# A nanobody against an ASCH domain: the interface, one step at a time

This site on an ASCH domain-containing protein posed a mixed chemical problem: exposed aromatic and aliphatic side chains lay among acidic residues and open backbone groups. A binder had to cover the greasy patches while accommodating their polar neighbors.

Target: MTDHQSLPRAEFGFPGPLRDRLVAAVLSGAKTTTTSLAVGYRVAGEPLPQVGGRSVLVDSAERPLAVLETVEVRVLPLGHVELAHAVDEGEGHATLAAWRADHEAFWHSPELRASLGDPEFTVDDGTEVVTERFRVERRL

Starting nanobody: EVQLVESGGGLVQAGGSLRLSCAASGSIRRLTFLGWYRQAPGKQRVVVASILGYSSANYSNSVKGRFTISRDNAKNTVYLQMNSLKPEDTAVYYCWLIRSRYDRYWGQGTQVTVSS

Structure prediction before any mutation:
């Protein structure tokens, strides 16, 4: 069996109650997707995530719990994000409108705008986002 | 639970310097939006500096050229070097860190007081 110590860590939140909650959502299957702004990767100079990528889910004591595998990565217009993806983010959004509003509030926050170097940053249906789907490949 | 701890504030004469530190309880290596905002008495908080990735730093006009944001990923620490301080820089300074909608943290703040 490949030693998971060579894999990067999948850090959901900092150690503490937030990490415990997000880890539980991932392990239960309630959370299998994420969405981010494509421009963030460009501004940061970071590569996009890749299909087949693996990472180790850790608890707040940094104990390995599971290996996660990225199974889908898409760069697409925000207006093309499907309801199934939004539901699979595990936050209880029942409509794309609710999902969209929550993400826009975050993306238009002063901190995010400052980090992007654009105090007037706004999103619309044509704004490129990166969607990821992952699965628990195995429990450890 | 405290995830970001600021230090390095204090009282300093105008023209002086201070270096603020913000120690994170988790890794800051990934795609991480880091920064500092400040809030003067009776005023709205404002972002004064931010850094995304290794080299994409942004500053408010009021601090540009005087303040420098930097990071040390090995120590999970972000810094704000503040030079040529002015009485107008007097405020509580807060660091913040964002990796996603879920990973949004801010510190408790550190007071900076610049006397004339």
């Amino acid at each position: 069996m490949t030693d998971h110590q060579s894999l990067p860590r999948a850090e959901f939140g900092f150690p503490g109650p937030l990490r415990d909650r997000l880890v539980a959502a991932v392990l239960s299957g309630a959370k299998t997707t994420t969405t981010s702004l494509a421009v963030g990767y460009r501004v940061a100079g970071e590569p996009l995530p890749q299909v087949g990528g693996r990472s180790v889910l850790v608890d707040s004591a940094e104990r390995p719990l599971a290996v996660l595998e990225t199974v889908e990565v898409r760069v697409l217009p925000l207006g093309h994000v499907e309801l199934a993806h939004a539901v699979d983010e595990g936050e209880g959004h029942a409509t794309l409108a609710a999902w969209r509003a929550d993400h826009e509030a975050f993306w238009h926050s002063p901190e995010l705008r400052a980090s992007l170097g654009d105090p007037e940053f706004t999103v619309d249906d044509g704004t490129e986002v990166v969607t990821e789907r992952f699965r628990v490949e195995r429990r450890l | 639970e405290v995830q970001l701890v600021e230090s390095g504030g204090g009282l300093v004469q105008a023209g002086g310097s201070l270096r603020l530190s913000c120690a994170a309880s988790g890794s800051i290596r990934r795609l991480t939006f880091l920064g500092w905002y400040r809030q003067a008495p009776g005023k709205q908080r404002v972002v004064v500096a931010s850094i995304l990735g290794y080299s994409s730093a942004n500053y408010s006009n009021s601090v540009k050229g005087r303040f420098t944001i930097s990071r040390d990923n090995a120590k999970n620490t972000v810094y704000l070097q503040m030079n040529s301080l002015k009485p107008e820089d007097t405020a509580v300074y807060y660091c913040w860190l964002i990796r996603s909608r879920y990973d949004r943290y801010w510190g408790q703040g550190t007071q900076v007081t610049v006397s004339s």

The structures and binding effects here all came from prediction, so they are plausible estimates rather than measurements. Numbering runs sequentially along each chain, without an antibody scheme. Each step was made on the baseline, the best design up to that point.

## CDR3 and the neighboring loops

The first step was R30Y/L97T/R101N. The binder's Arg30, in CDR1, had grazed target Glu11. In CDR3, Leu97 had rested on target Phe14, while Arg101 had formed salt bridges to Glu89, Glu91 and Asp102, hydrogen bonded to His103 and packed against Phe106.

Computed binding went down sharply, and the model could not place the nanobody reliably. Giving up hydrophobic packing and charge pairing together may have been too much, but no single mutation could be blamed.

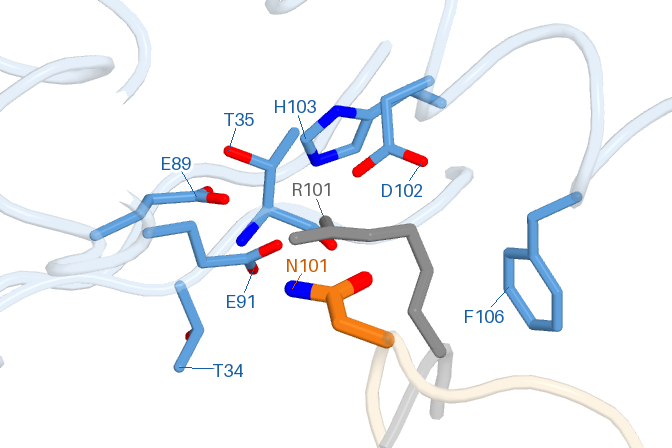
R101N overlaid on the earlier pose near target Glu89, Glu91 and Asp102, with the old side chain gray, the new one orange and target residues blue. In every panel, a dashed line is a polar contact in that particular model; only those that persist from model to model count as bonds in the text.

G53V added a side chain to CDR2 where glycine had only brushed target Ala44. Computed binding fell a long way. Val53 did pack on Ala44, but binder Leu52 lost its own contact there and Leu31 left target Tyr41. The branched side chain probably disturbed the way both loops sat on this helix.

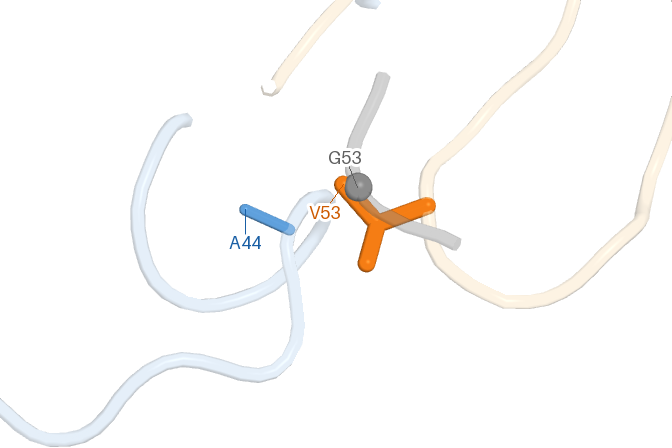
G53V beside target Ala44.

Next came S56R/D103E/R104K. Ser56 in CDR2 had touched target Val43 and hydrogen bonded to its backbone. In CDR3, Asp103 had bonded to the backbone of target Gly13, and Arg104 had lain against Phe106.

Computed binding went down. Arg56 kept the packing without the hydrogen bond, and Lys104 hardly reached Phe106. Glu103 touched target Leu18 and bonded to the Phe14 backbone, while binder Tyr105 lost its bond there. Even conservative swaps change reach, which may have mattered here.

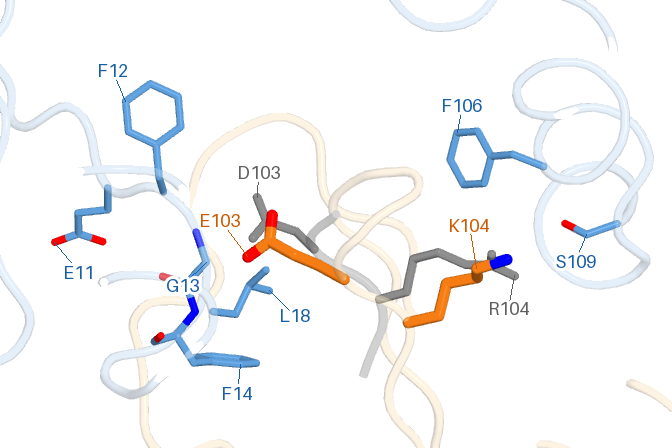
D103E and R104K with target Gly13, Phe14, Leu18 and Phe106.

In G26W/G53N/R99S, the two glycines had been at the fringes of target Phe14 and Ala44, respectively. Arg99 in CDR3 had paired with target Glu11, bonded to the Gly13 backbone and packed on Phe14.

The result was a large drop in computed binding. Trp26 reached Phe14, but binder Ala24 lost that contact, Asn53 only grazed target Glu46, and Ser99 held nothing steadily. Losing both the arginine and Gly53 plausibly outweighed the added ring.

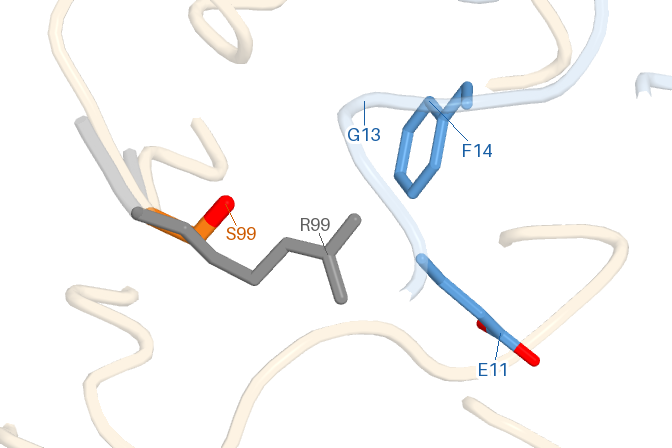
R99S near target Glu11, Gly13 and Phe14.

L52Y/L97F/Y105P altered two hydrophobic contact areas. Binder Leu52 had covered target Val43 and Ala44, while Leu97 and Tyr105 had packed on target Phe14, with Tyr105 also bonding to its backbone.

Computed binding went down steeply, leaving no dependable pose. The larger rings may have crowded the interface, and proline has no backbone NH to donate, but these effects could not be separated.

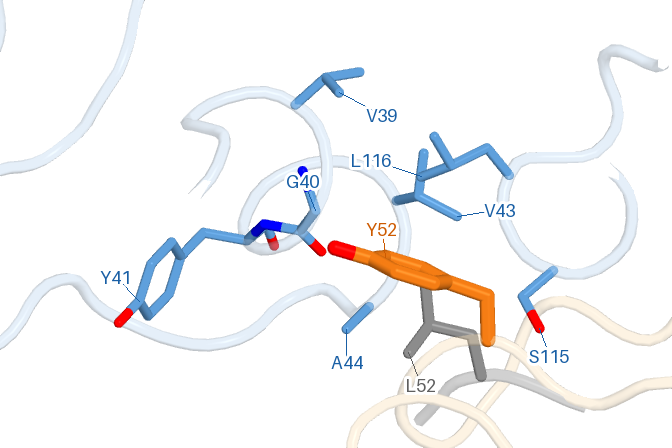
L52Y laid onto the earlier pose, near target Val43 and Ala44.

## The CDR1 and CDR2 edge

G53I returned to the binder glycine at the margin of target Ala44. Computed binding again went far down. Ile53 hardly touched Ala44, while binder Ala24 lost its packing on Phe14 and Tyr105 its hydrogen bond there. Together with valine, this suggested that the loop needed glycine's small size or backbone freedom.

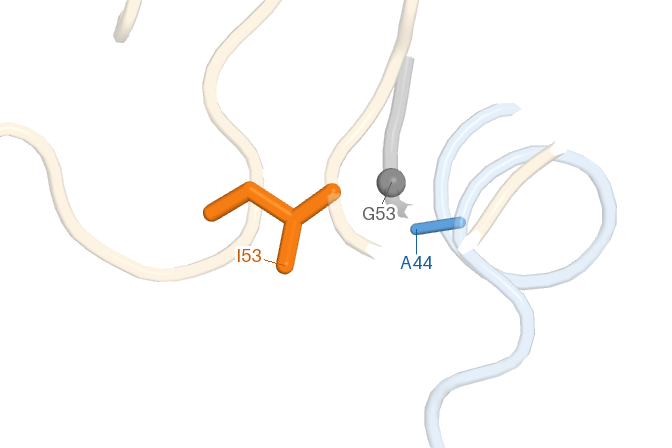
G53I next to target Ala44.

R30Y was then tested alone, replacing the binder's light contact with target Glu11. Computed binding dropped. Tyr30 packed on target Glu46, and binder Arg101 lost its salt bridge to Asp102. A bulky ring may have been a poor match for this acidic edge.

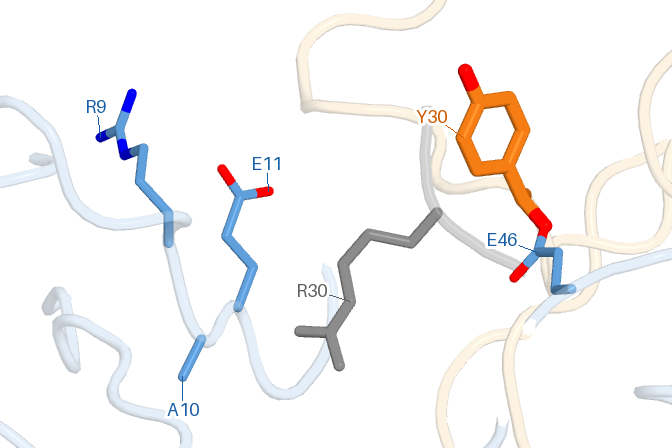
R30Y with target Glu11 and Glu46.

L52R put a charge in place of the binder leucine covering target Val43 and Ala44. This sent computed binding down. Arg52 bonded to the Gly40 backbone and still touched Ala44, but no longer covered Val43. Binder Ser50 and Asn58 also lost contacts with target Ala114. One new hydrogen bond apparently did not repay the lost packing.

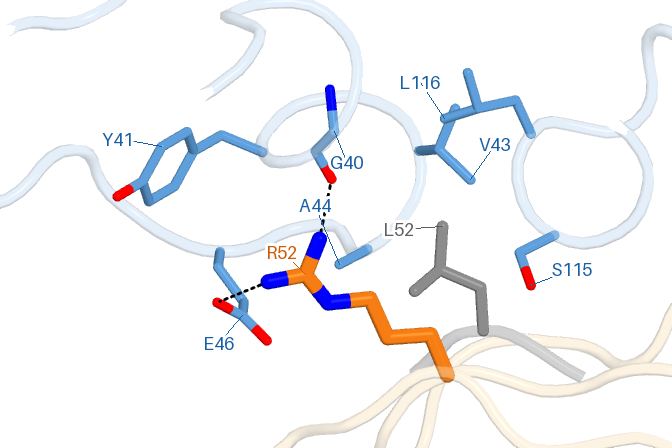
L52R among target Gly40, Val43 and Ala44.

## The CDR3 tip and its surroundings

L34H/G53K/R101K touched all three loops. Binder Leu34 and Gly53 had only skimmed target Ser115 and Ala44, whereas Arg101 had engaged the acidic cluster of Glu89, Glu91 and Asp102.

Computed binding went down heavily. Lys101 preserved those salt bridges, and neither His34 nor Lys53 made a lasting contact. Replacing Gly53 was a likely contributor, although histidine at position 34 could also have unsettled the nanobody's core.

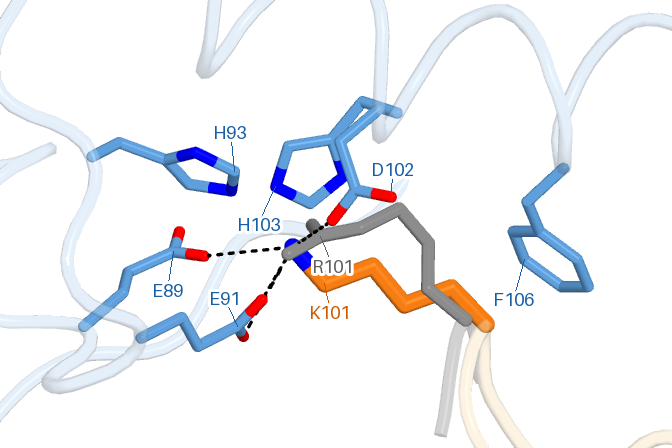
R101K facing target Glu89, Glu91 and Asp102.

R99P removed the binder arginine that had held target Glu11, Gly13 and Phe14. A steep fall in computed binding followed. Pro99 packed on Gly13 and Phe14 but offered neither a salt bridge nor a hydrogen bond, and binder Tyr105 lost its bond to Phe14. As with serine, this target loop seemed to miss a long side chain able to both pack and donate hydrogen bonds.

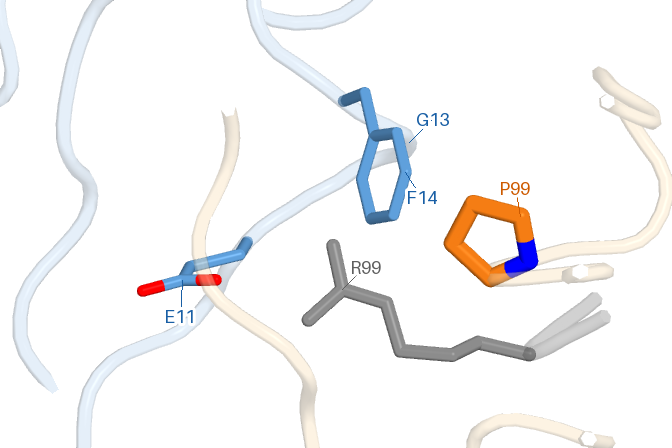
R99P against target Glu11, Gly13 and Phe14.

R30N replaced the CDR1 arginine that had loosely contacted target Glu11. Computed binding went up, and this became the baseline. Asn30 lay lightly against target Ala44 and Glu46, and binder Asn58 gained a hydrogen bond to the Ser115 backbone. A compact polar residue may have fitted this edge better than arginine or tyrosine, though the contacts explained little.

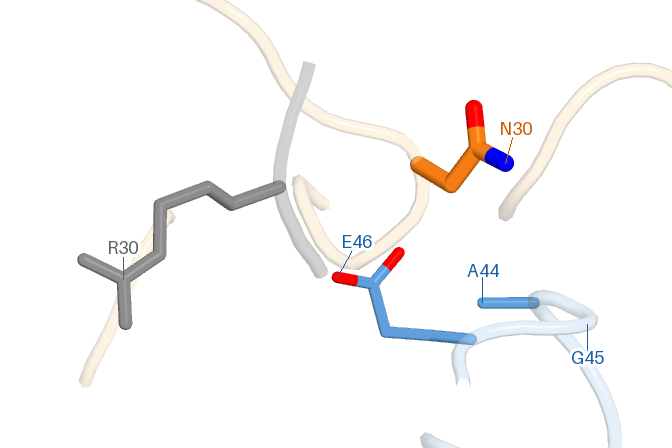
R30N near target Ala44 and Glu46, with the old binder laid onto the new pose.

G53A/N58D/S100T followed. Binder Gly53 and Ser100 had made glancing contacts with target Ala44 and Phe106, and Asn58 had bonded to the backbone of Ala114 and Ser115.

Computed binding went down sharply, with no trustworthy pose. Aspartate lacks asparagine's donor group and would suit backbone carbonyls poorly, but the loss of Gly53 was an equally reasonable suspect.

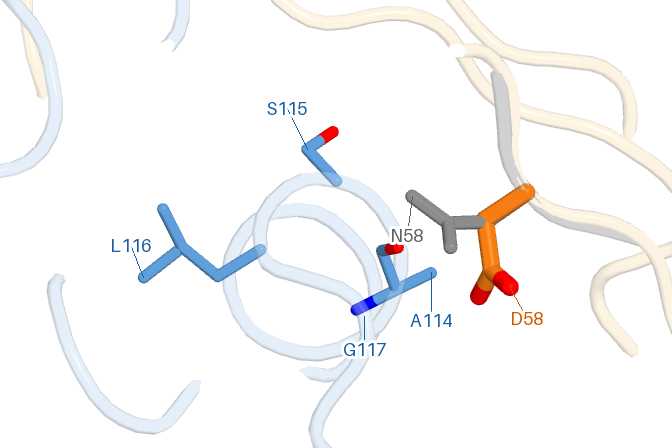
N58D superimposed on the earlier pose, beside target Ala114 and Ser115.

In F33Y/R101P/Y102S, binder Phe33 had packed on target Leu112 and Ser115. Arg101 had held the acidic cluster, and its neighbor Tyr102 had touched target Leu22.

Computed binding rose, and all three mutations joined the baseline. Tyr33 kept the same partners, Pro101 packed on target Asp102, His103 and Phe106, and Ser102 hydrogen bonded to Glu91. Binder Arg99 lost its bonds to Glu11 and Gly13, but was also no longer close to the like charge of target Arg19.

Proline may have stiffened the loop in a useful shape, although no mutation was isolated. The salt bridges at position 101 were evidently dispensable in this combination.

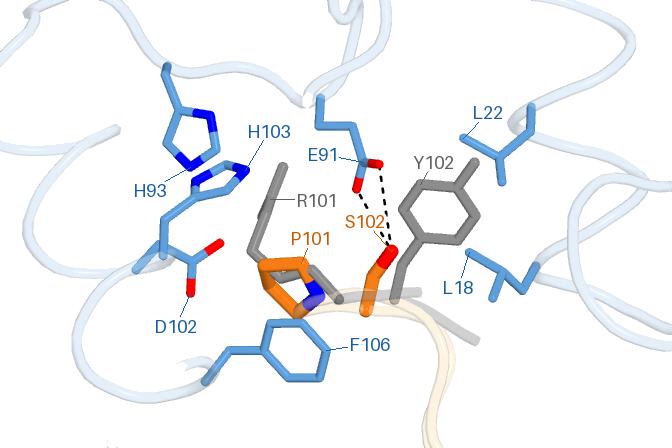
R101P and Y102S with target Glu91, Asp102, His103 and Phe106.

## The target helix from Glu111 to Ser115

S50R enlarged a CDR2 serine that had nestled against target Ala114 and Ser115 and bonded to their backbone. Computed binding went down by a wide margin, and the pose became uncertain. There was probably no room for arginine so close to the helix.

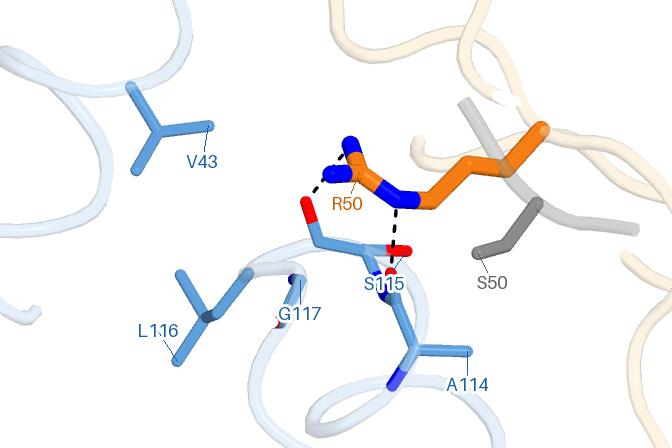
S50R near target Ala114 and Ser115.

S50D placed a much shorter, acidic side chain at the same backbone contact. Computed binding also fell steeply, again without a reliable pose. Aspartate cannot donate a hydrogen bond as serine's hydroxyl can. Both results suggested a snug site that disfavored a buried charge of either sign.

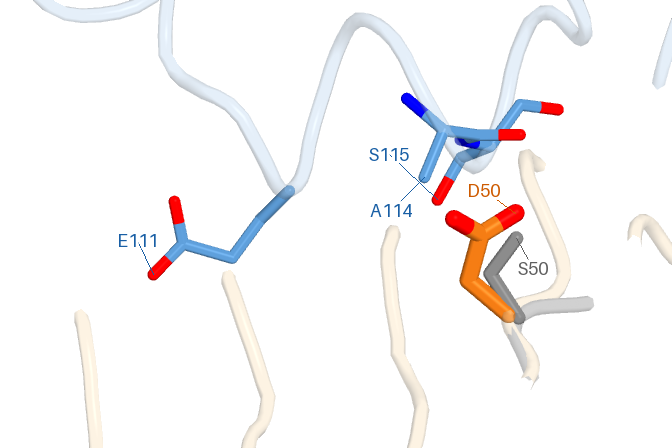
S50D laid onto the earlier pose, with target Glu111, Ala114 and Ser115.

I98F changed a CDR3 residue that had packed on target Phe106 and Glu111. Computed binding went up, giving a new baseline. Phe98 retained both contacts and reached Leu112, probably filling the space between the two helices more fully.

Elsewhere, binder Arg99 regained its bond to Gly13. Target Glu46 lost a hydrogen bond from Asn30 but gained a salt bridge with Arg29 and a bond to the Leu31 backbone.

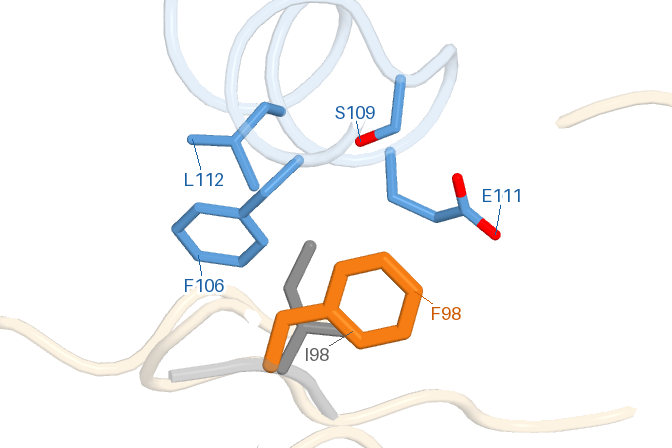
I98F among target Phe106, Glu111 and Leu112.

Y33M/W96R/F98N replaced three binder aromatics. Tyr33 had covered target Leu112 and Ser115, Trp96 had lain on Glu111, and Phe98 had spanned Phe106, Glu111 and Leu112.

Computed binding went far down, and the model found no convincing placement. Arginine might have paired with Glu111, but stripping the rings together likely removed too much packing surface.

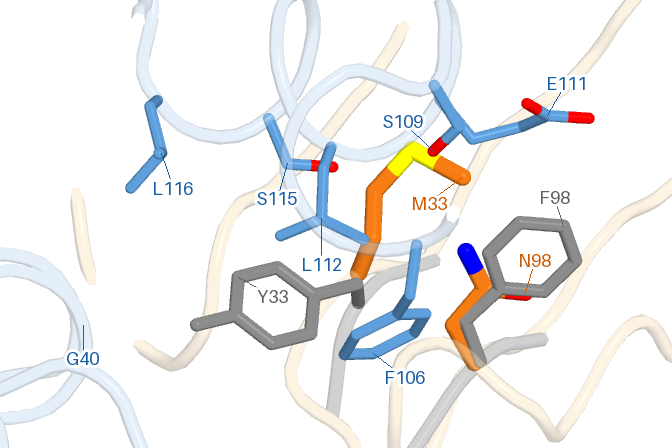
Y33M and F98N overlaid on the earlier pose, near target Phe106, Leu112 and Ser115.

## CDR1 at target Glu46

R29S shortened the binder residue that had formed a salt bridge with target Glu46. Computed binding went down sharply. Ser29 found no steady partner and the pose shifted, separating binder Leu31 from Gly40, Phe98 from Leu112 and Arg99 from Phe14. The salt bridge had probably helped set the orientation of the whole nanobody.

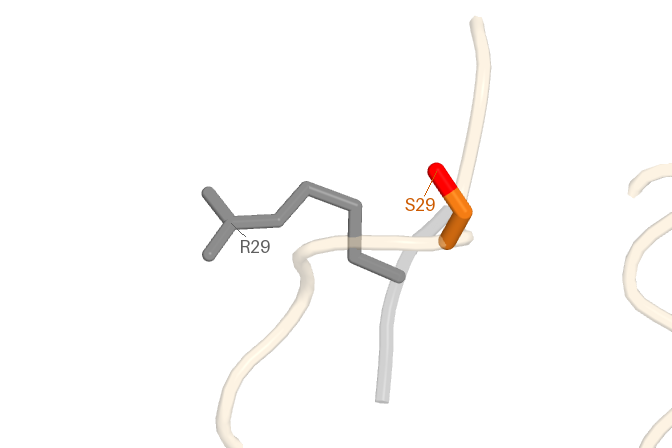
R29S with the old binder laid onto the new pose and no target residue close enough to be drawn.

## What this target wants

The best design carried R30N/F33Y/I98F/R101P/Y102S. Its computed binding was far above that of the start, and its interface was predicted with confidence.

Final nanobody: EVQLVESGGGLVQAGGSLRLSCAASGSIRNLTYLGWYRQAPGKQRVVVASILGYSSANYSNSVKGRFTISRDNAKNTVYLQMNSLKPEDTAVYYCWLFRSPSDRYWGQGTQVTVSS

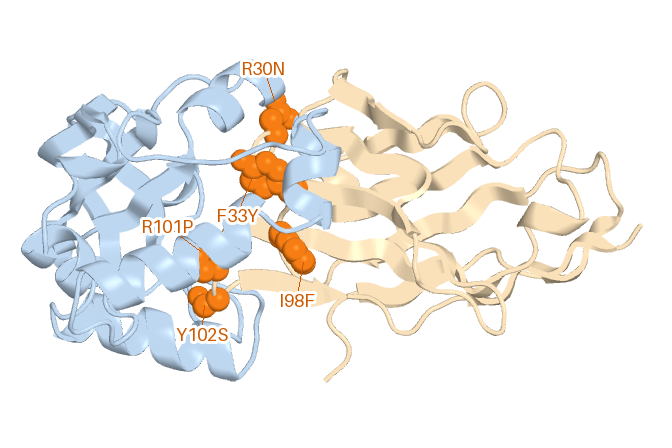
The final complex, with the target pale blue, the binder pale orange and the side chains that differ from the start as orange spheres.

The predictions favored aromatic packing on the target's Phe106, Glu111 and Leu112 surface, supplied by binder Tyr33, Trp96 and Phe98. Target Phe14 was surrounded by binder Leu97, Arg99 and Tyr105, with framework Gln3 and Ala24 alongside. Binder Leu31 and Leu52 provided aliphatic cover for the helix from Gly40 to Ala44.

For polar contacts, the predictions favored small, neutral side chains at binder positions 50 and 58 against the backbone around target Ala114, a compact asparagine at 30, and arginine at 29 to meet Glu46. Pro101 and Ser102, adopted together with Tyr33, suited the acidic patch without a positive charge.

The changes to avoid were replacing binder Gly53, putting a charge at 50 or 52, adding a bulky ring at 30, removing Arg29 or Arg99, and stripping out the aromatic cluster.